How does a small protein grip a helical surface crowded with charged side chains? The target, an archaeal DUF1922 domain-containing protein, mixes lysines, arginines and glutamates with nonpolar patches. A binder has to cover the greasy parts without stranding charges away from water or a partner.

Target sequence: MPDSNEDKLIVALVVCSRCGNAFMIKKGQKSSDNLVCDNCIRLEQRKRQLTDSVKESQKEIESSIKGYKNSLRGAKSQQIKQIYFDKIKKTSTTLNKSVELLKKIEETNEEKYIEEYKKLFEEMKKEYADK

Our starting design is a 66-residue minibinder with two helices: NSESSIERLRRELVAYIEGNRSKAQEFHAEMVRKVAAGDNDFARRLASIAKGIIKLNTMLIDAVRQ

Backbone model:
């Protein structure tokens, strides 16, 4: 029954404005002039999720450092003060690594930096649980 | 004369605080570029991260003064 269906299945072959790959869209999509393929959309979503994760890490680290500052203020010996200064430095360095990885992901779009960030996030969770 | 371990850690934190100001400026510059590109949502995210860096610096400055 070949009466080929009406409307001649209306699709358009377009070029992704991000990566240059061709992909198909259906007529009636209200796309802007900057059409973006599914893979690039997913990459952008992953980068947005990573910024959310970095912001969450900032909040956790701020809470930890606030506690260490309070302990530092109450510390009676140089040995205890050294412990809390060291904790503040290590926690701050971990956040700095997270920020550097986000910058590298933004600059390169390389998935290996996303994997490095996941490892760093797990380290932060482990250290946070050992409070 | 030898520096105490706490004084060394304080000095290292001061250097770290100074580096963080530069990083916050880099995120602000990227935020401006994202606004110019029409990506206001990502610009907002970068600004929030830069604010978090500045807030951390305030806390570190307080800790260094202990």
């Amino acid at each position: 029954m070949p009466d080929s269906n009406e409307d001649k299945l209306i699709v358009a072959l377009v070029v992704c404005s991000r990566c240059g790959n061709a992909f198909m869209i259906k007529k009636g999509q209200k796309s802007s002039d900057n059409l973006v393929c599914d893979n690039c959309i997913r990459l952008e979503q992953r980068k947005r999720q990573l910024t959310d994760s970095v912001k969450e890490s900032q909040k956790e680290i701020e809470s930890s450092i606030k506690g260490y500052k309070n302990s530092l203020r109450g510390a009676k010996s140089q040995q205890i003060k050294q412990i809390y200064f060291d904790k503040i430095k290590k926690t701050s360095t971990t956040l700095n690594k997270s920020v550097e990885l986000l910058k590298k992901i933004e600059e390169t779009n390389e998935e290996k930096y996303i994997e490095e960030y996941k490892k760093l996030f797990e380290e932060m969770k482990k250290e946070y649980a050992d409070k | 004369n030898s520096e105490s371990s706490i004084e060394r850690l304080r000095r290292e934190l001061v250097a770290y605080i100074e580096g963080n100001r530069s990083k916050a400026q880099e995120f602000h510059a990227e935020m401006v570029r994202k606004v110019a590109a029409g990506d206001n949502d990502f610009a907002r995210r970068l600004a929030s991260i830069a604010k978090g860096i500045i807030k951390l610096n305030t806390m570190l400055i307080d800790a260094v003064r202990q």

Each mutant is made from, and compared with, the best design so far, which we call the reference. All structures and outcomes here are computed, not measured.

D41->E brings a large decline in predicted affinity. In the reference, D41 on the binder's second helix forms a salt bridge with target R48. Glutamate keeps the charge and adds a methylene, which may misplace the carboxylate, but the mutant has no reliable pose to inspect.

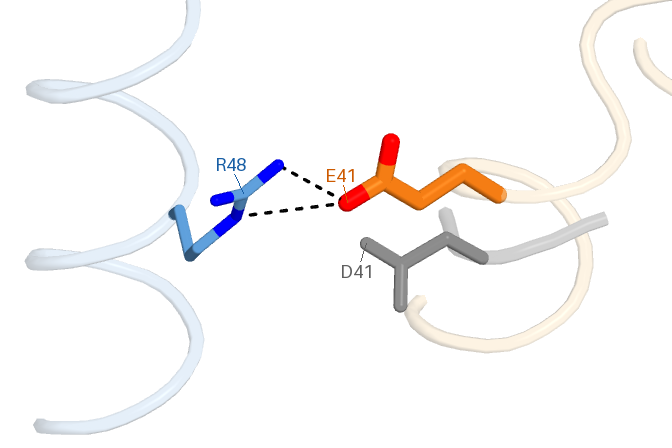
D41->E near target R48, with the old side chain in gray, the new one in orange and target residues in blue. Each close-up shows one of several predicted models, with close polar atoms joined by dashes; only those that persist from model to model count as bonds in the text.

G52->A appears strongly detrimental to predicted binding. This second-helix glycine only grazes target Q58 and E62. The mutant cannot be placed with confidence, but the helices plausibly approach too closely here to admit even a methyl group.

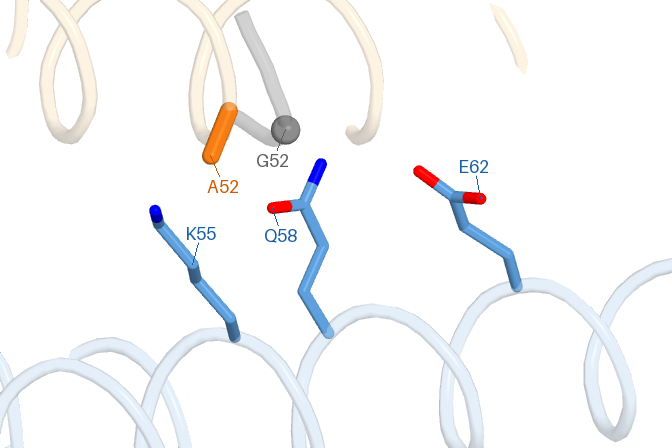
G52->A with target K55, Q58 and E62.

With D62->S, the modelled complex seems more loosely bound. D62, late in the second helix, pairs with target K69, and neutral serine cannot form that salt bridge. This is a likely cause, though the mutant's pose is uncertain.

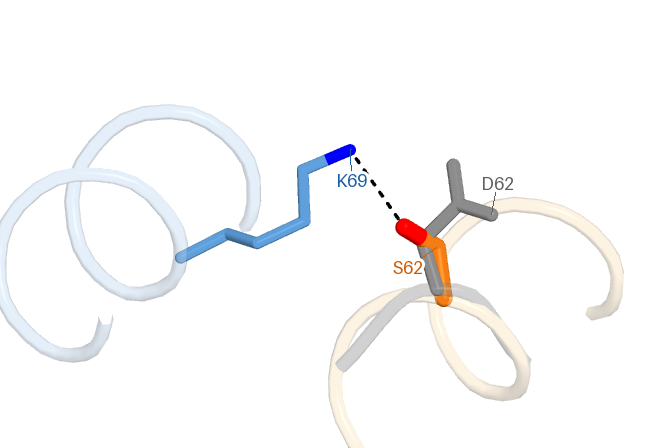
D62->S beside target K69.

Predicted affinity also falls with D41->S, though less steeply than with glutamate, and again no dependable pose emerges. Serine removes the charge that pairs with target R48. Together, the substitutions suggest that both aspartate's charge and its length matter.

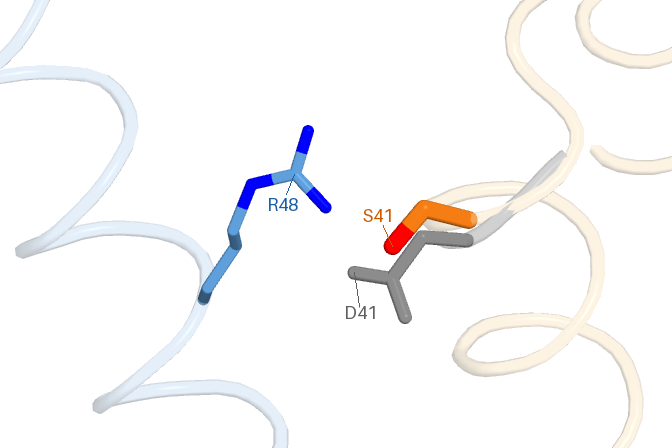
D41->S near target R48, with the mutant laid onto the earlier design's pose.

K34->R appears beneficial to predicted binding and becomes the reference. Like the lysine, this first-helix arginine forms a salt bridge with target E106, and it adds one with E44. Binder E26 also comes to rest against target K103. The broad guanidinium group may bridge the acids well enough to offset the nearby positive charges of target R18 and K47.

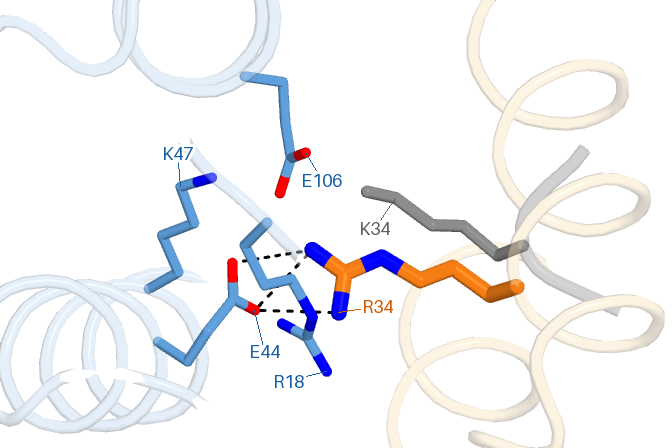
K34->R among target R18, E44, K47 and E106.

L9->K leaves the modelled complex more loosely bound. L9, early in the first helix, lies against target F85. Lysine keeps that contact, touches Q82 and pairs with D86, while binder S2 gains a backbone hydrogen bond to Q82. However, binder S48 loses its backbone hydrogen bond to target K55. Perhaps an exposed salt bridge cannot repay that loss and the removal of a nonpolar side chain.

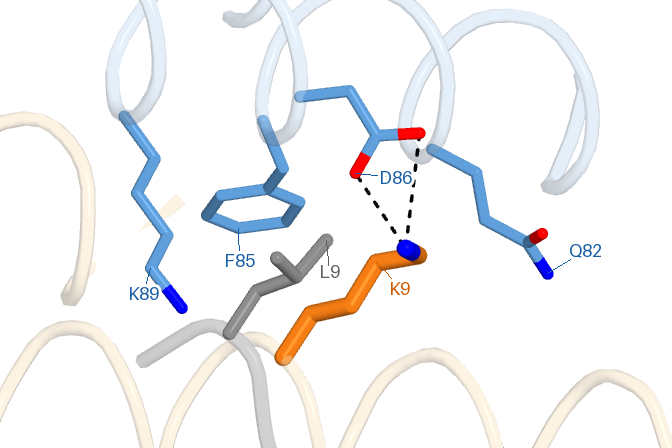
L9->K with target Q82, F85, D86 and K89.

I6->L brings no real change in predicted affinity. Near the binder's N-terminus, isoleucine touches target Q78, K81, Q82 and F85. Leucine keeps only K81 and F85, suggesting that the glutamine contacts add little.

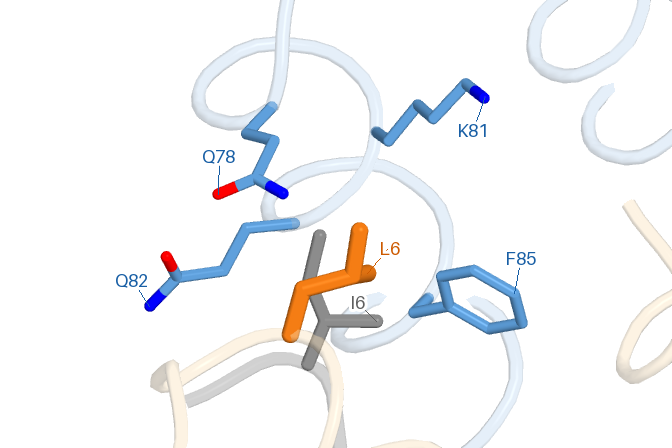
I6->L against target Q78, K81, Q82 and F85.

S48->T appears highly damaging to predicted binding. S48, in the second helix, hydrogen bonds to target K55 through both side chain and backbone, whereas threonine merely leans on it. The hydroxyl is still there, but the added methyl probably disturbs the geometry those bonds need.

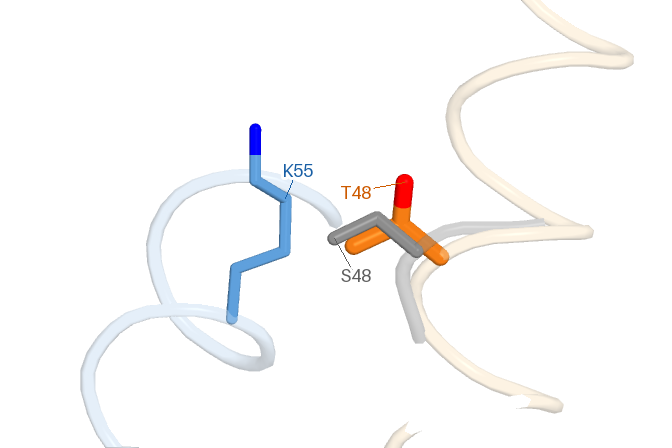
S48->T beside target K55.

With D41->E, now made on the reference carrying R34, the modelled complex again seems far more loosely bound. The aspartate's salt bridge to target R48 gives way to an unresolved pose, so the improvement at position 34 does not rescue the longer acid.

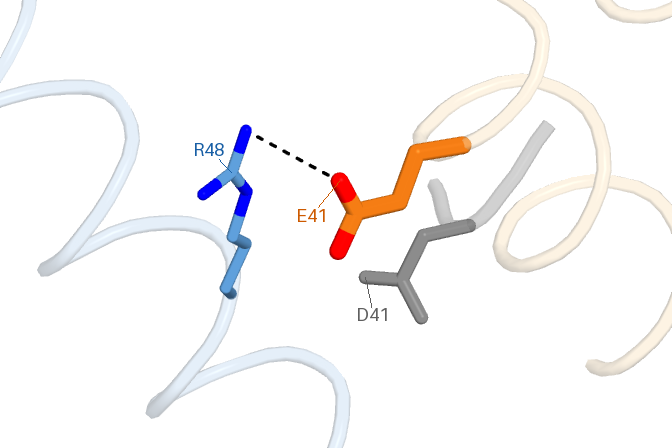
D41->E and target R48.

N57->Y gives a large improvement in predicted affinity and becomes the new reference. The second-helix asparagine has no stable target contact. Tyrosine packs against target S92 and L95 and hydrogen bonds to the backbone of S92 and N96, apparently filling unused space.

The first helix adjusts too. Binder Y16 trades its hydrogen bond to the S92 backbone for one to T93 and settles against K89. Binder L9 leaves target F85, E12 loses its salt bridge to K89, and R10 nears the like-charged K81.

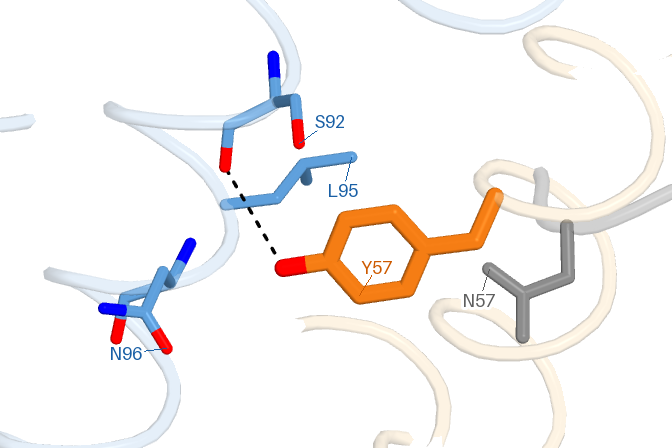
N57->Y with target S92, L95 and N96.

F27->W appears inconsequential for predicted binding. Either ring, projecting from the first helix, covers target V99, L102 and K103, so the larger one finds no new partner. Binder R34 stops packing against E106 and Y57 loses its hydrogen bond to S92, at no evident net cost.

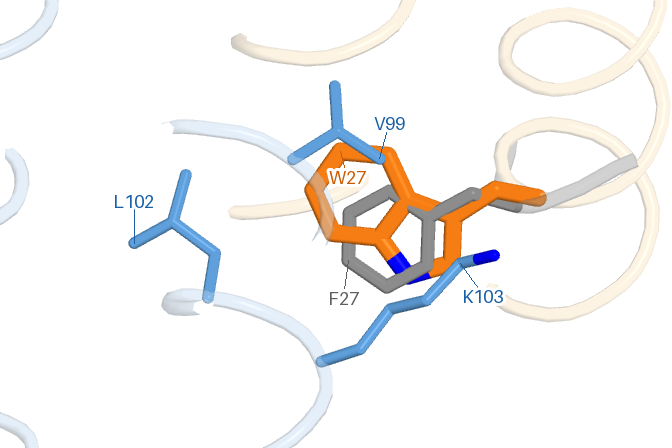
F27->W over target V99, L102 and K103.

With L13->T, the modelled complex seems just as tightly bound. The first-helix leucine touches target F85, I88 and K89, while the smaller threonine reaches only K89. Binder L9 returns to F85, which may compensate.

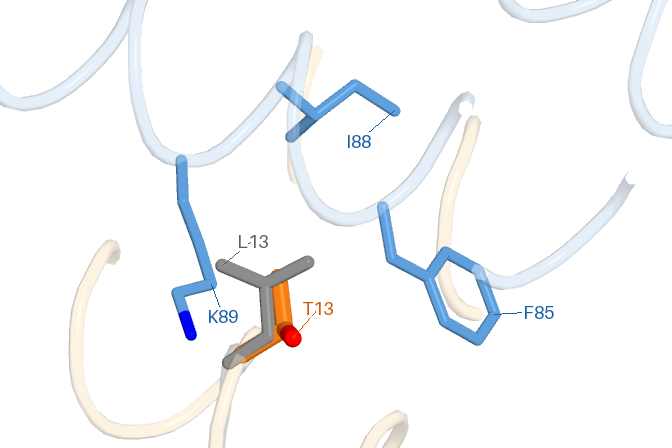
L13->T near target F85, I88 and K89.

Predicted affinity holds level with L60->V. In the second helix, leucine contacts target I65, I88, T91 and S92, and valine retains just the isoleucines. Binder L13 also loses I88, and Y16 loses S92. The surviving nonpolar contacts may be the ones that count.

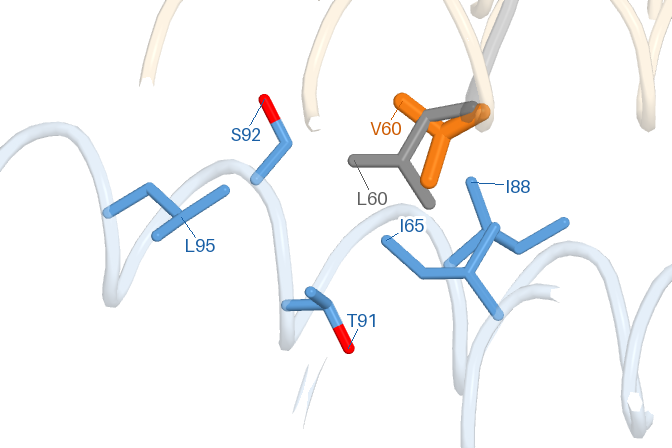
L60->V among target I65, I88, T91, S92 and L95.

Y57->L appears neutral for predicted binding. Leucine cannot make tyrosine's hydrogen bonds but still packs against target S92 and L95. Meanwhile, binder N20 bonds to the S92 backbone, I53 reaches L95, and R34 stops packing against E106. Tyrosine's advantage over asparagine may therefore come mostly from nonpolar bulk. The reference keeps Y57.

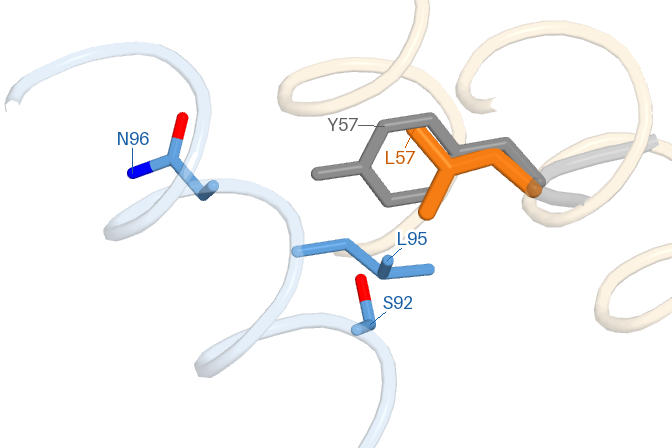
Y57->L with target S92, L95 and N96.

R34->I leaves the modelled complex about as tightly bound. Arginine packs against target E106 and forms a salt bridge with it, whereas isoleucine hardly reaches it. The earlier link to E44 is already absent from this reference, which may be why arginine now seems dispensable. R34 stays.

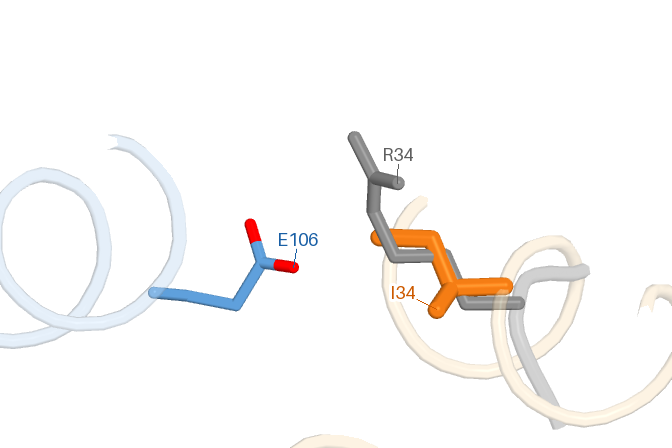
R34->I beside target E106.

L56->D produces no clear shift in predicted affinity. This second-helix leucine nestles among target Q58, I61, E62, I65 and L95. Aspartate keeps only the packing on I65 and puts its negative charge near E62. That would ordinarily be costly, and the contacts do not explain the tolerance.

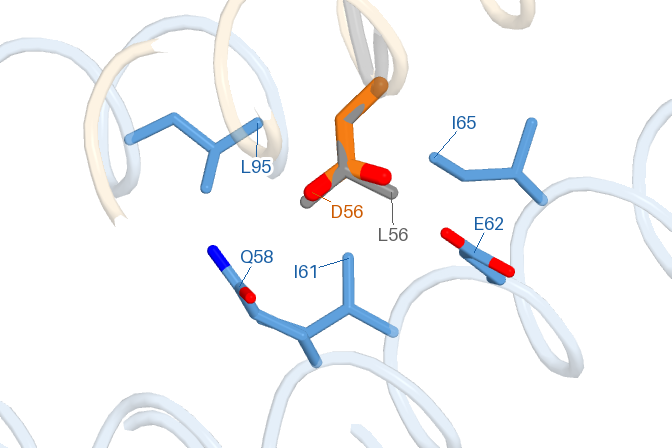
L56->D among target Q58, I61, E62, I65 and L95.

M59->F appears to make little difference to predicted binding. Methionine, on the second helix, lies across target E62, I65 and K66, and phenylalanine keeps E62 and I65. Binder K55 loses its salt bridge to E62, and binder Q66 its hydrogen bond to the K69 backbone. The ring's broader surface may balance those losses.

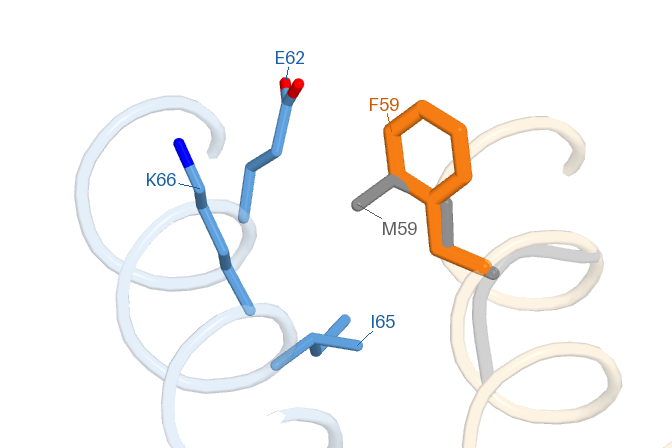
M59->F against target E62, I65 and K66.

With R10->V, the modelled complex seems equally tightly bound. Both residues pack from the first helix onto target F85, and valine removes a positive charge near K81. That relief may be cancelled as binder L13 leaves I88 and V64 leaves F85.

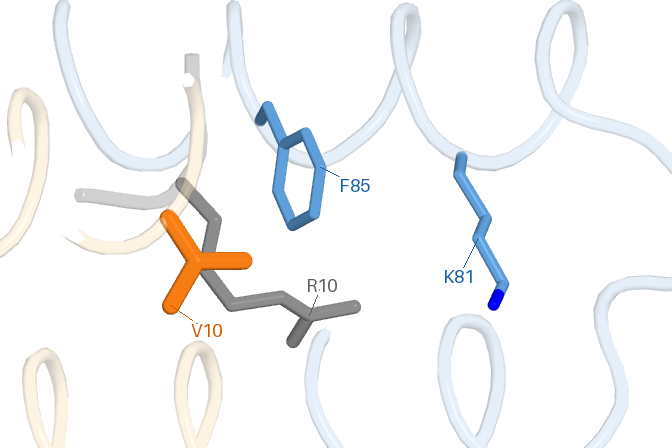
R10->V near target K81 and F85.

The best design carries K34->R + N57->Y and is predicted to bind far better than the start, with a confidently modelled interface.

Final sequence: NSESSIERLRRELVAYIEGNRSKAQEFHAEMVRRVAAGDNDFARRLASIAKGIIKLYTMLIDAVRQ

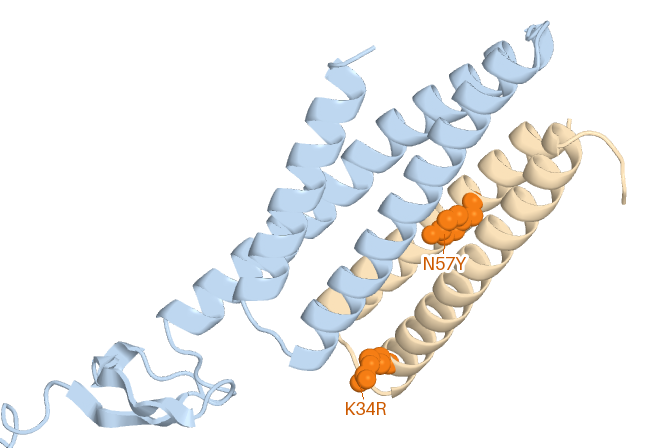
The final complex, with the target in pale blue, the binder in pale orange and the side chains that differ from the start as orange spheres.

What does this target want? The predictions favor a sizeable hydrophobic side chain at binder position 57, tyrosine or leucine, against target S92 and L95. They also favor a precise fit along the second helix: aspartate at 41 for target R48, serine at 48 for K55, glycine at 52 near Q58 and E62, and aspartate at 62 for K69. Arginine is preferred to lysine at 34, near E106, although isoleucine does about as well once Y57 is present.

The surrounding packing is more forgiving. An aromatic at binder position 27 covers target V99 and L102, positions 6, 10 and 13 gather around F85, and 56, 59 and 60 meet I65. Each tolerates the substitution tried, though only one at a time.

The changes to avoid, by these predictions, are lysine in place of L9, serine in place of D41 or D62, and above all extra bulk at 41, 48 or 52, where a single added carbon carries a large penalty.